# Tuning a minibinder against a Eubacteriales ubiquitin-like domain

The starting design was an 88-residue minibinder that laid a four-stranded sheet against a ubiquitin-like domain-containing protein from Eubacteriales. All structures and outcomes here were computed, not measured.

Target: MNRERAVIYFTMRLKNGKKREVDLDVPLTITANELVVGLNSAYHLGINTEDIKHCFLKAENPIALLRGNKTLADYKVMNGTRITFVEGEQ

Starting binder: DIEIIFRLRKDKGPGLVVVKSDDGYVINILYYEEDEEDEDFMVLKASLEFPPETSVDEILREVERKFKELFGEPLSEEMYRRLKEFLQ

Predicted structure:
Amino acid sequence: MNRERAVIYFTMRLKNGKKREVDLDVPLTITANELVVGLNSAYHLGINTEDIKHCFLKAENPIALLRGNKTLADYKVMNGTRITFVEGEQ
Amino acid sequence: DIEIIFRLRKDKGPGLVVVKSDDGYVINILYYEEDEEDEDFMVLKASLEFPPETSVDEILREVERKFKELFGEPLSEEMYRRLKEFLQ
Repeated sequence: MNRERAVIYFTMRLKNGKKREVDLDVPLTITANELVVGLNSAYHLGINTEDIKHCFLKAENPIALLRGNKTLADYKVMNGTRITFVEGEQ
Repeated sequence: DIEIIFRLRKDKGPGLVVVKSDDGYVINILYYEEDEEDEDFMVLKASLEFPPETSVDEILREVERKFKELFGEPLSEEMYRRLKEFLQ
């Protein structure tokens, strides 16, 4: 059972050209879809989760497109992984 | 700093994705459905937001109320226990 957690950097690039960056402590056992739901609800990102199959987040360190029912551990997310949301890019 | 602390999930049926931040709590109520070939089948049913000063008892009551509205039954003992643990 994977009980690891990681501190990741979440960057939001908003339509007004503004950038928000927050540190998040996340369990690696959640899925990409669950992370999308959590972040969307917490930061009101405007993601249409009714069409969850087309929802994703871009990751760096390692480079991955986080989507679907695979866990963050499956994507090898780790301390220092950067996850980016760009408003208007889906 | 913000923590995403917890999720609760079953292979099919209700689940929770809970977020704690400086702005308080968000409890996302999900439903996982297993179809013949697609393991990614989940639906967001509701999101409940609470300010950080909201009492654990009030959050639990509101989540229970919404859960009964959506599914006609209360949280399972396990879901209730884990949510209460998270909120404390």

The binder's I2 and I4 paired backbone to backbone with D25 on a target strand. The rest of the sheet covered a target helix: binder R7 formed a salt bridge with E34, V19 rested on G38, N28 hydrogen-bonded to S41, and M42 lay against N33.

## Step 1: I to Y at position 4

With this swap, predicted affinity rose. Binder I4 had nestled against target V26 and L39, whereas Y4 lay against D25. Binder E3 took over the backbone pairing, with target D23 and D25, while I2 lost its hold. The bulky ring may have favored a new strand alignment. The swap was kept.

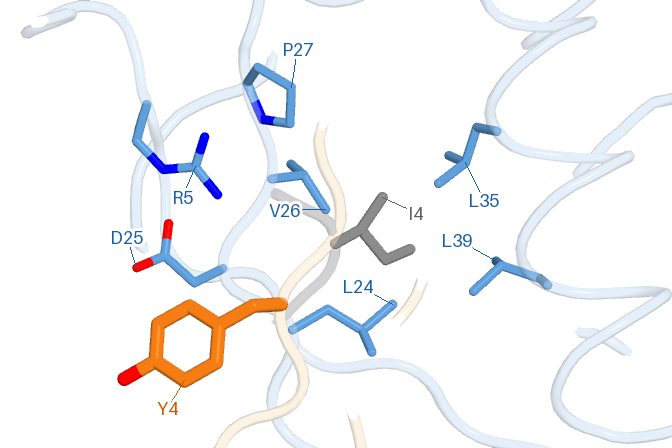
I to Y at position 4 near target D25, V26 and L39, with the old side chain gray, the new one orange and target residues blue. Throughout, dashed lines are the polar contacts of just the one model drawn; the description keeps to bonds found in a majority of the models.

## Step 2: M to F at position 42, S to R at 47, E to R at 73

This variant was predicted to associate less readily than the best design so far. Binder F42 traded target E34 for V37, which binder L44 stopped touching, so the rigid ring may have crowded its neighbor. Binder R47 leaned on target S41, and position 73 stayed off the interface.

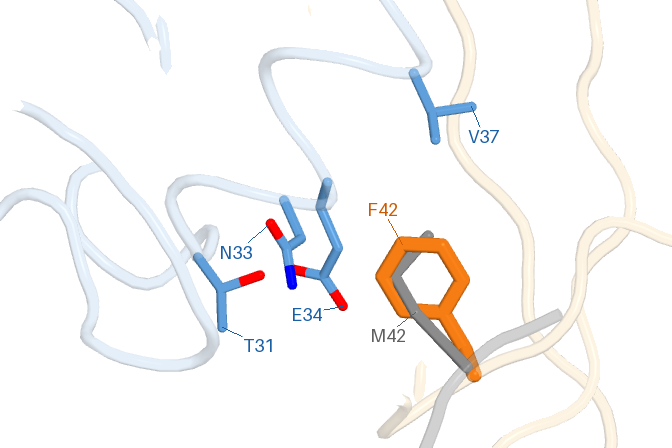
M to F at position 42, near target N33, E34 and V37.

## Step 3: I to K at position 5, R to L at 7, V to T at 19

With these in place, the modelled binder bound worse. Its K5 gave up isoleucine's backbone bonds and packing on target V26 and P27, its L7 could not form the salt bridge to E34, and its T19 lost A42. Any of these losses could explain the drop.

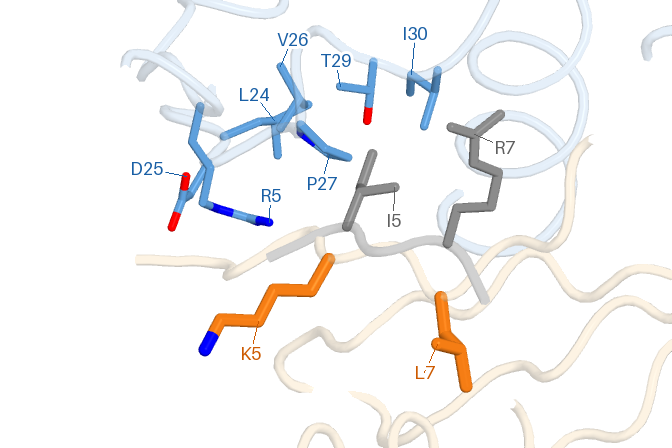
I to K at position 5 and R to L at 7, near target D25, V26, P27 and T29.

## Step 4: E to V at position 3, I to L at 5

With this pair, predicted affinity rose. The binder strand slid along: V3 inherited I5's place on target V26 and P27, L5 moved onto I30 and E34, and D1 paired with D23 and D25. Having two nonpolar side chains on this largely greasy stretch probably helped. Both swaps were kept.

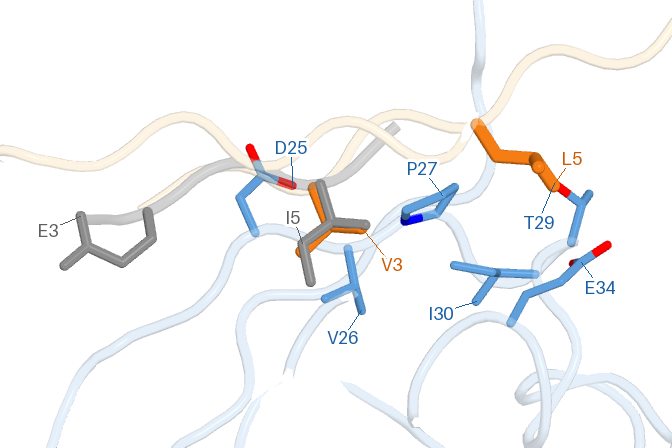
E to V at position 3 and I to L at 5 near target V26, P27, I30 and E34, with the old binder laid onto the new pose.

## Step 5: D to E at position 1, V to L at 3, K to L at 10

This variant was expected to associate less readily. The strand slid back, taking binder L3 to target L24 and Y43 and pulling L5 off I30 and E34. Binder E1 gained a salt bridge to target R20, apparently too little compensation, while L10 lost lysine's faint contacts.

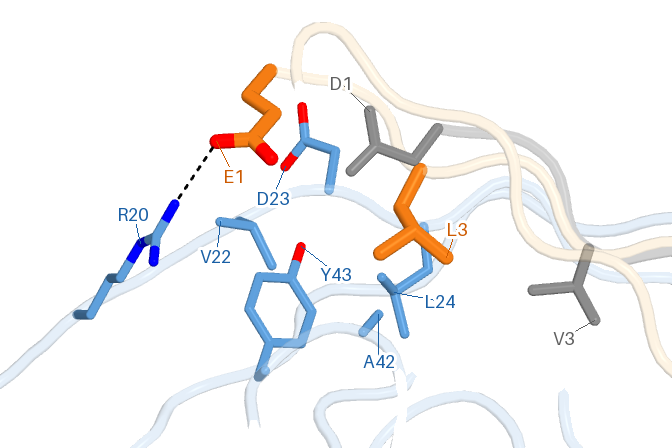
V to L at position 3 and D to E at 1 near target R20, L24 and Y43, with the old binder laid onto the new pose.

## Step 6: D to E at position 1, V to S at 3, F to M at 41

These swaps weakened predicted binding. Binder S3 hydrogen-bonded to target Y43 but lacked valine's nonpolar packing, a plausible cost. Binder E1 only grazed target D23, and position 41 stayed clear of the target.

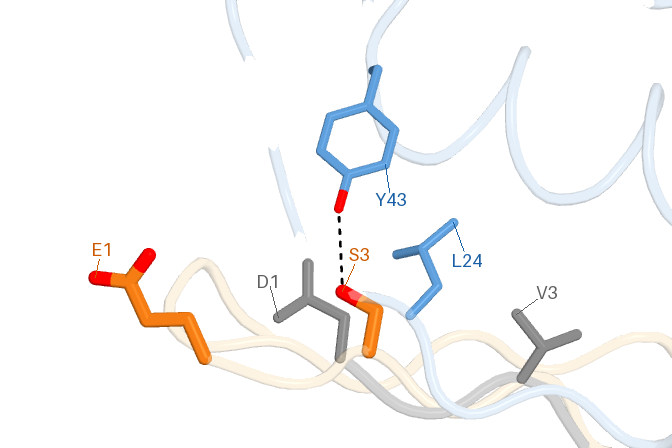
V to S at position 3 and D to E at 1 near target L24 and Y43, with the old binder laid onto the new pose.

## Step 7: E to A at position 36, E to M at 39

With these loop swaps, predicted affinity fell. Neither binder glutamate had held a steady contact, and M39 merely brushed target N69. Binder V3 lost target P27 and binder V26 lost S41, but why is unclear.

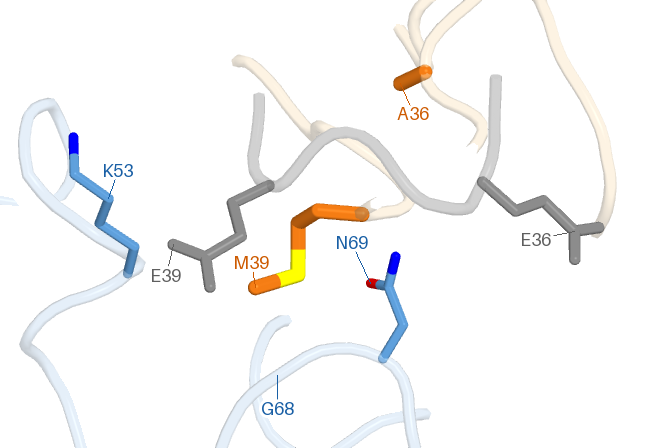
E to M at position 39 and E to A at 36, with target K53, G68 and N69.

## Step 8: N to S at position 28, E to D at 36, E to L at 49

This variant was predicted to associate about as readily as the best design so far, and was not kept. Binder S28 retained the hydrogen bond to target S41 but lost V37, which binder L30 and M42 picked up, perhaps compensating. Binder positions 36 and 49 had little contact to lose.

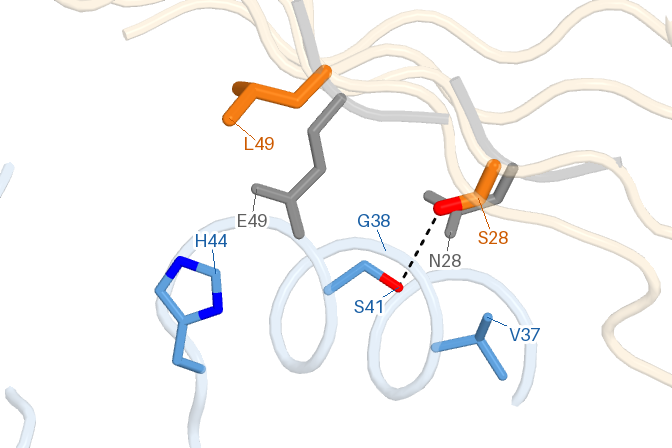
N to S at position 28 and E to L at 49, near target V37, S41 and H44.

## Step 9: K to R at position 10, E to W at 39

With these in place, the modelled binder bound worse. Its R10 lost lysine's light touch on target T31, N69 and T71, while W39 gained packing on R67. The contacts offer no clear explanation.

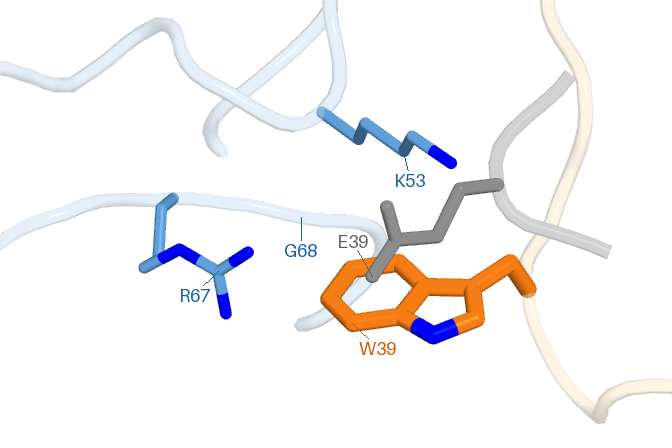
E to W at position 39, near target K53, R67 and G68.

## Step 10: V to K at position 26, E to L at 39, F to L at 41

With these swaps, predicted affinity fell sharply. Binder V26 had covered target S41 and A42, but K26 reached only S41, and a long charged chain may suit that flat patch poorly. Binder L39 met target N69 and L41 made no steady contact; either could share the blame.

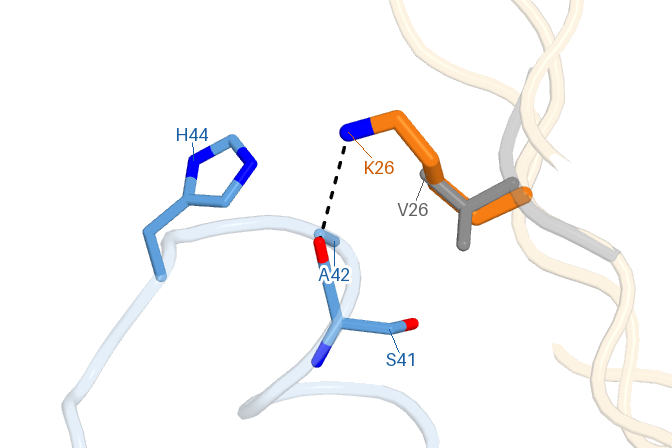
V to K at position 26, near target S41, A42 and H44.

## Step 11: M to L at position 42

This variant was expected to associate less readily. Binder M42 had spanned target N33 and E34, while leucine kept only E34. Methionine's longer, unbranched chain probably follows the helix surface better.

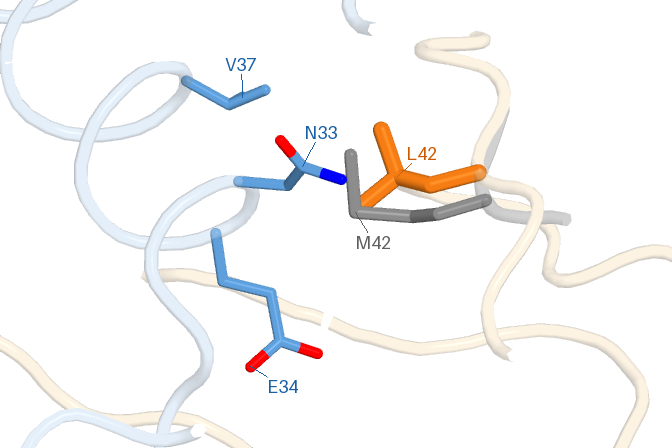
M to L at position 42, near target N33, E34 and V37.

## Step 12: L to Y at position 5

This swap weakened predicted binding. Binder Y5 reached well beyond leucine's site on target I30 and E34, hydrogen-bonding to the backbone of L35 and L39. However, the pose shifted and binder D1 and V3 lost hydrogen bonds. Accommodating the ring apparently cost more than it gained.

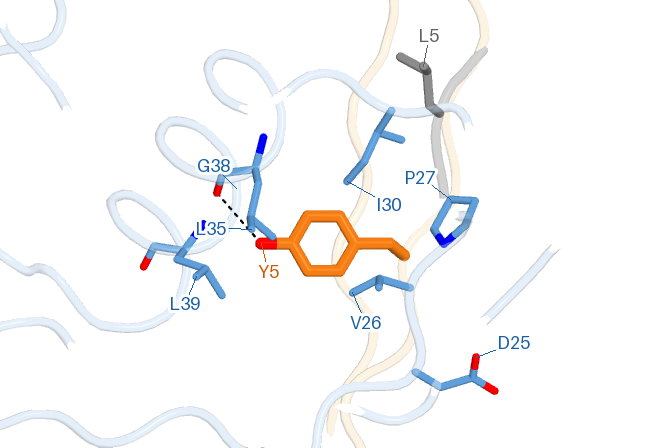
L to Y at position 5 near target I30, L35 and L39, with the old binder laid onto the new pose.

## Step 13: D to R at position 1, L to Q at 5

With this pair, predicted affinity fell sharply. The pose moved, binder R1 lost aspartate's hydrogen bonds, Q5 only skimmed the target, and V3 came off target V26 and P27. A polar amide is probably a poor anchor here, though it was not tested alone.

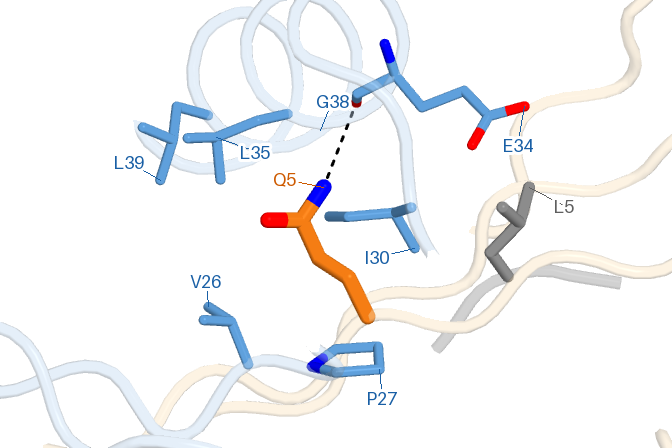
L to Q at position 5 near target V26, P27 and I30, with the old binder laid onto the new pose.

## Step 14: R to K at position 7, D to E at 23, S to V at 47

This variant was predicted to associate more readily. Binder K7 kept the salt bridge to target E34, adding packing on I30 and a hydrogen bond to the T29 backbone. Binder E23 preserved the salt bridge to target R20, and V47 sat more firmly on S41 than serine had.

The strand also shifted, with binder V3 replacing D1 opposite target D23 and D25, and L5 settling on L24 and V26. All three swaps were kept, with no single one earning the credit.

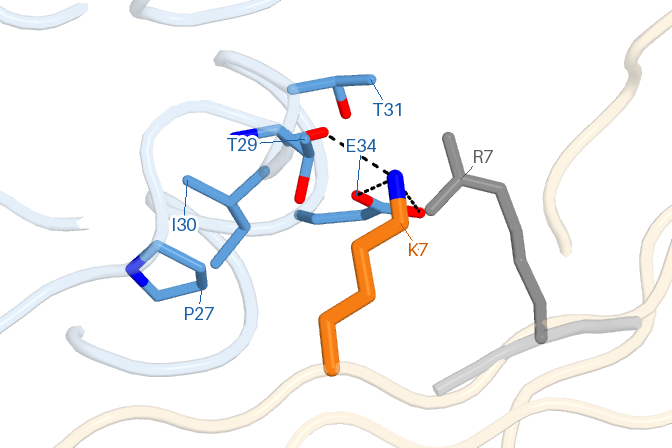
R to K at position 7 near target T29, I30 and E34, with the old binder laid onto the new pose.

## Step 15: K to R at position 7, M to L at 42

With these in place, the modelled binder bound worse. Its R7 held target E34 but lost T29 and I30, and L42 again missed N33. Since leucine alone had hurt in step 11, arginine was not necessarily responsible.

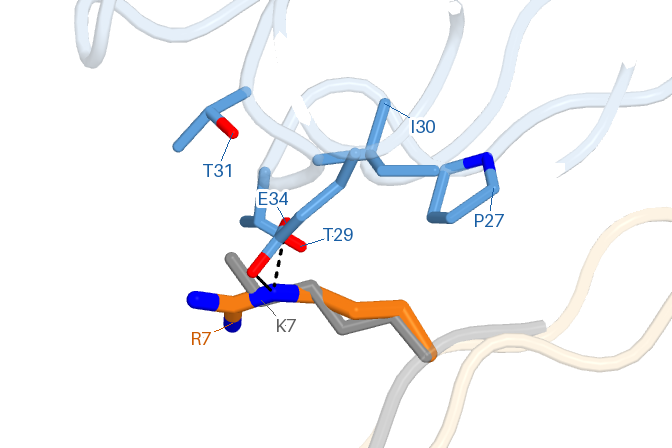
K to R at position 7, near target T29, I30 and E34.

## Step 16: L to Y at position 5, K to R at 7, M to Y at 42

With these swaps, predicted affinity fell sharply. Binder Y5 again reached target L35 and L39, while R7 lost I30. Binder Y42 traded target E34 for V37, and L44 lost that contact, as in step 2. The two rings may have been too bulky.

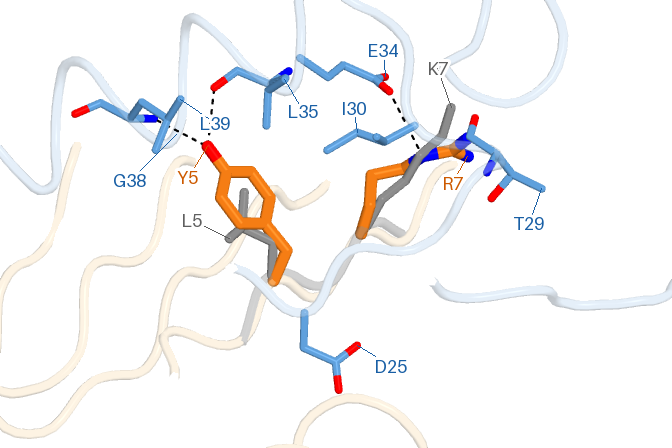
L to Y at position 5 and K to R at 7, near target I30, E34, L35 and L39.

## Step 17: V to E at position 3

This variant was expected to associate much less readily. Binder E3 lost valine's backbone pairing and its packing on target L24, and L5 loosened too. Repulsion from target D23 and D25 is plausible, but glutamate had paired there in step 1, so the penalty seems to depend on the surrounding residues.

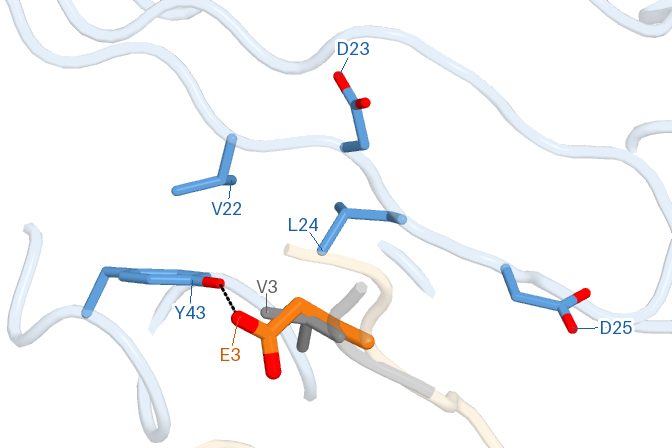
V to E at position 3, near target D23, L24 and D25.

## Step 18: I to K at position 2, L to I at 5, K to N at 7

These swaps left predicted binding about the same and were not kept. Binder I5 reproduced leucine's contacts, and K2 kept target D25 but lost D23. Binder N7 still touched target I30 and hydrogen-bonded to E34, suggesting that the salt bridge was replaceable in this combination.

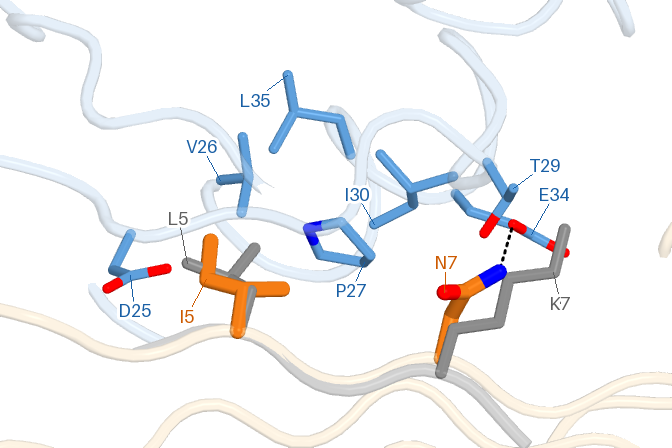
L to I at position 5 and K to N at 7, near target V26, I30 and E34.

## The final design

The best design overall came from step 14 and carried the swaps from steps 1, 4 and 14. It was predicted to bind far better than the start, with a confidently modelled interface.

Final binder: DIVYLFKLRKDKGPGLVVVKSDEGYVINILYYEEDEEDEDFMVLKAVLEFPPETSVDEILREVERKFKELFGEPLSEEMYRRLKEFLQ

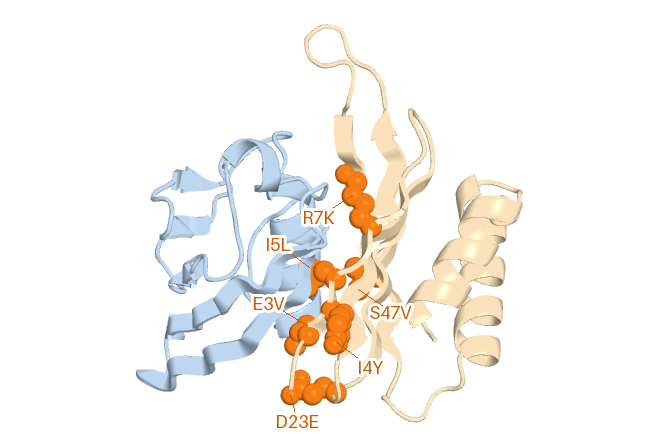
The final complex, with the target pale blue, the binder pale orange and side chains that differ from the start as orange spheres.

## What this target wants

The predictions favor a binder strand that pairs with the backbone of target D23 and D25 and presents aliphatic side chains to L24 and V26. That meant valine at binder position 3 and leucine or isoleucine at 5, with tyrosine at 4 resting on D25.

On the helix, they favor a hydrogen-bond donor such as lysine at binder position 7 for target E34, and methionine at 42 across N33 and E34. The best design also covered target G38, S41 and A42 with valines at 19, 26 and 47, and offered R20 an acidic partner at 23.

The predictions argue against glutamate at binder position 3 in the final strand, tyrosine at 5 and leucine at 42, each tested alone. Evidence from combined swaps also discourages polar residues at 5, lysine at 26, aromatics at 42 and hydrophobic replacements at 39.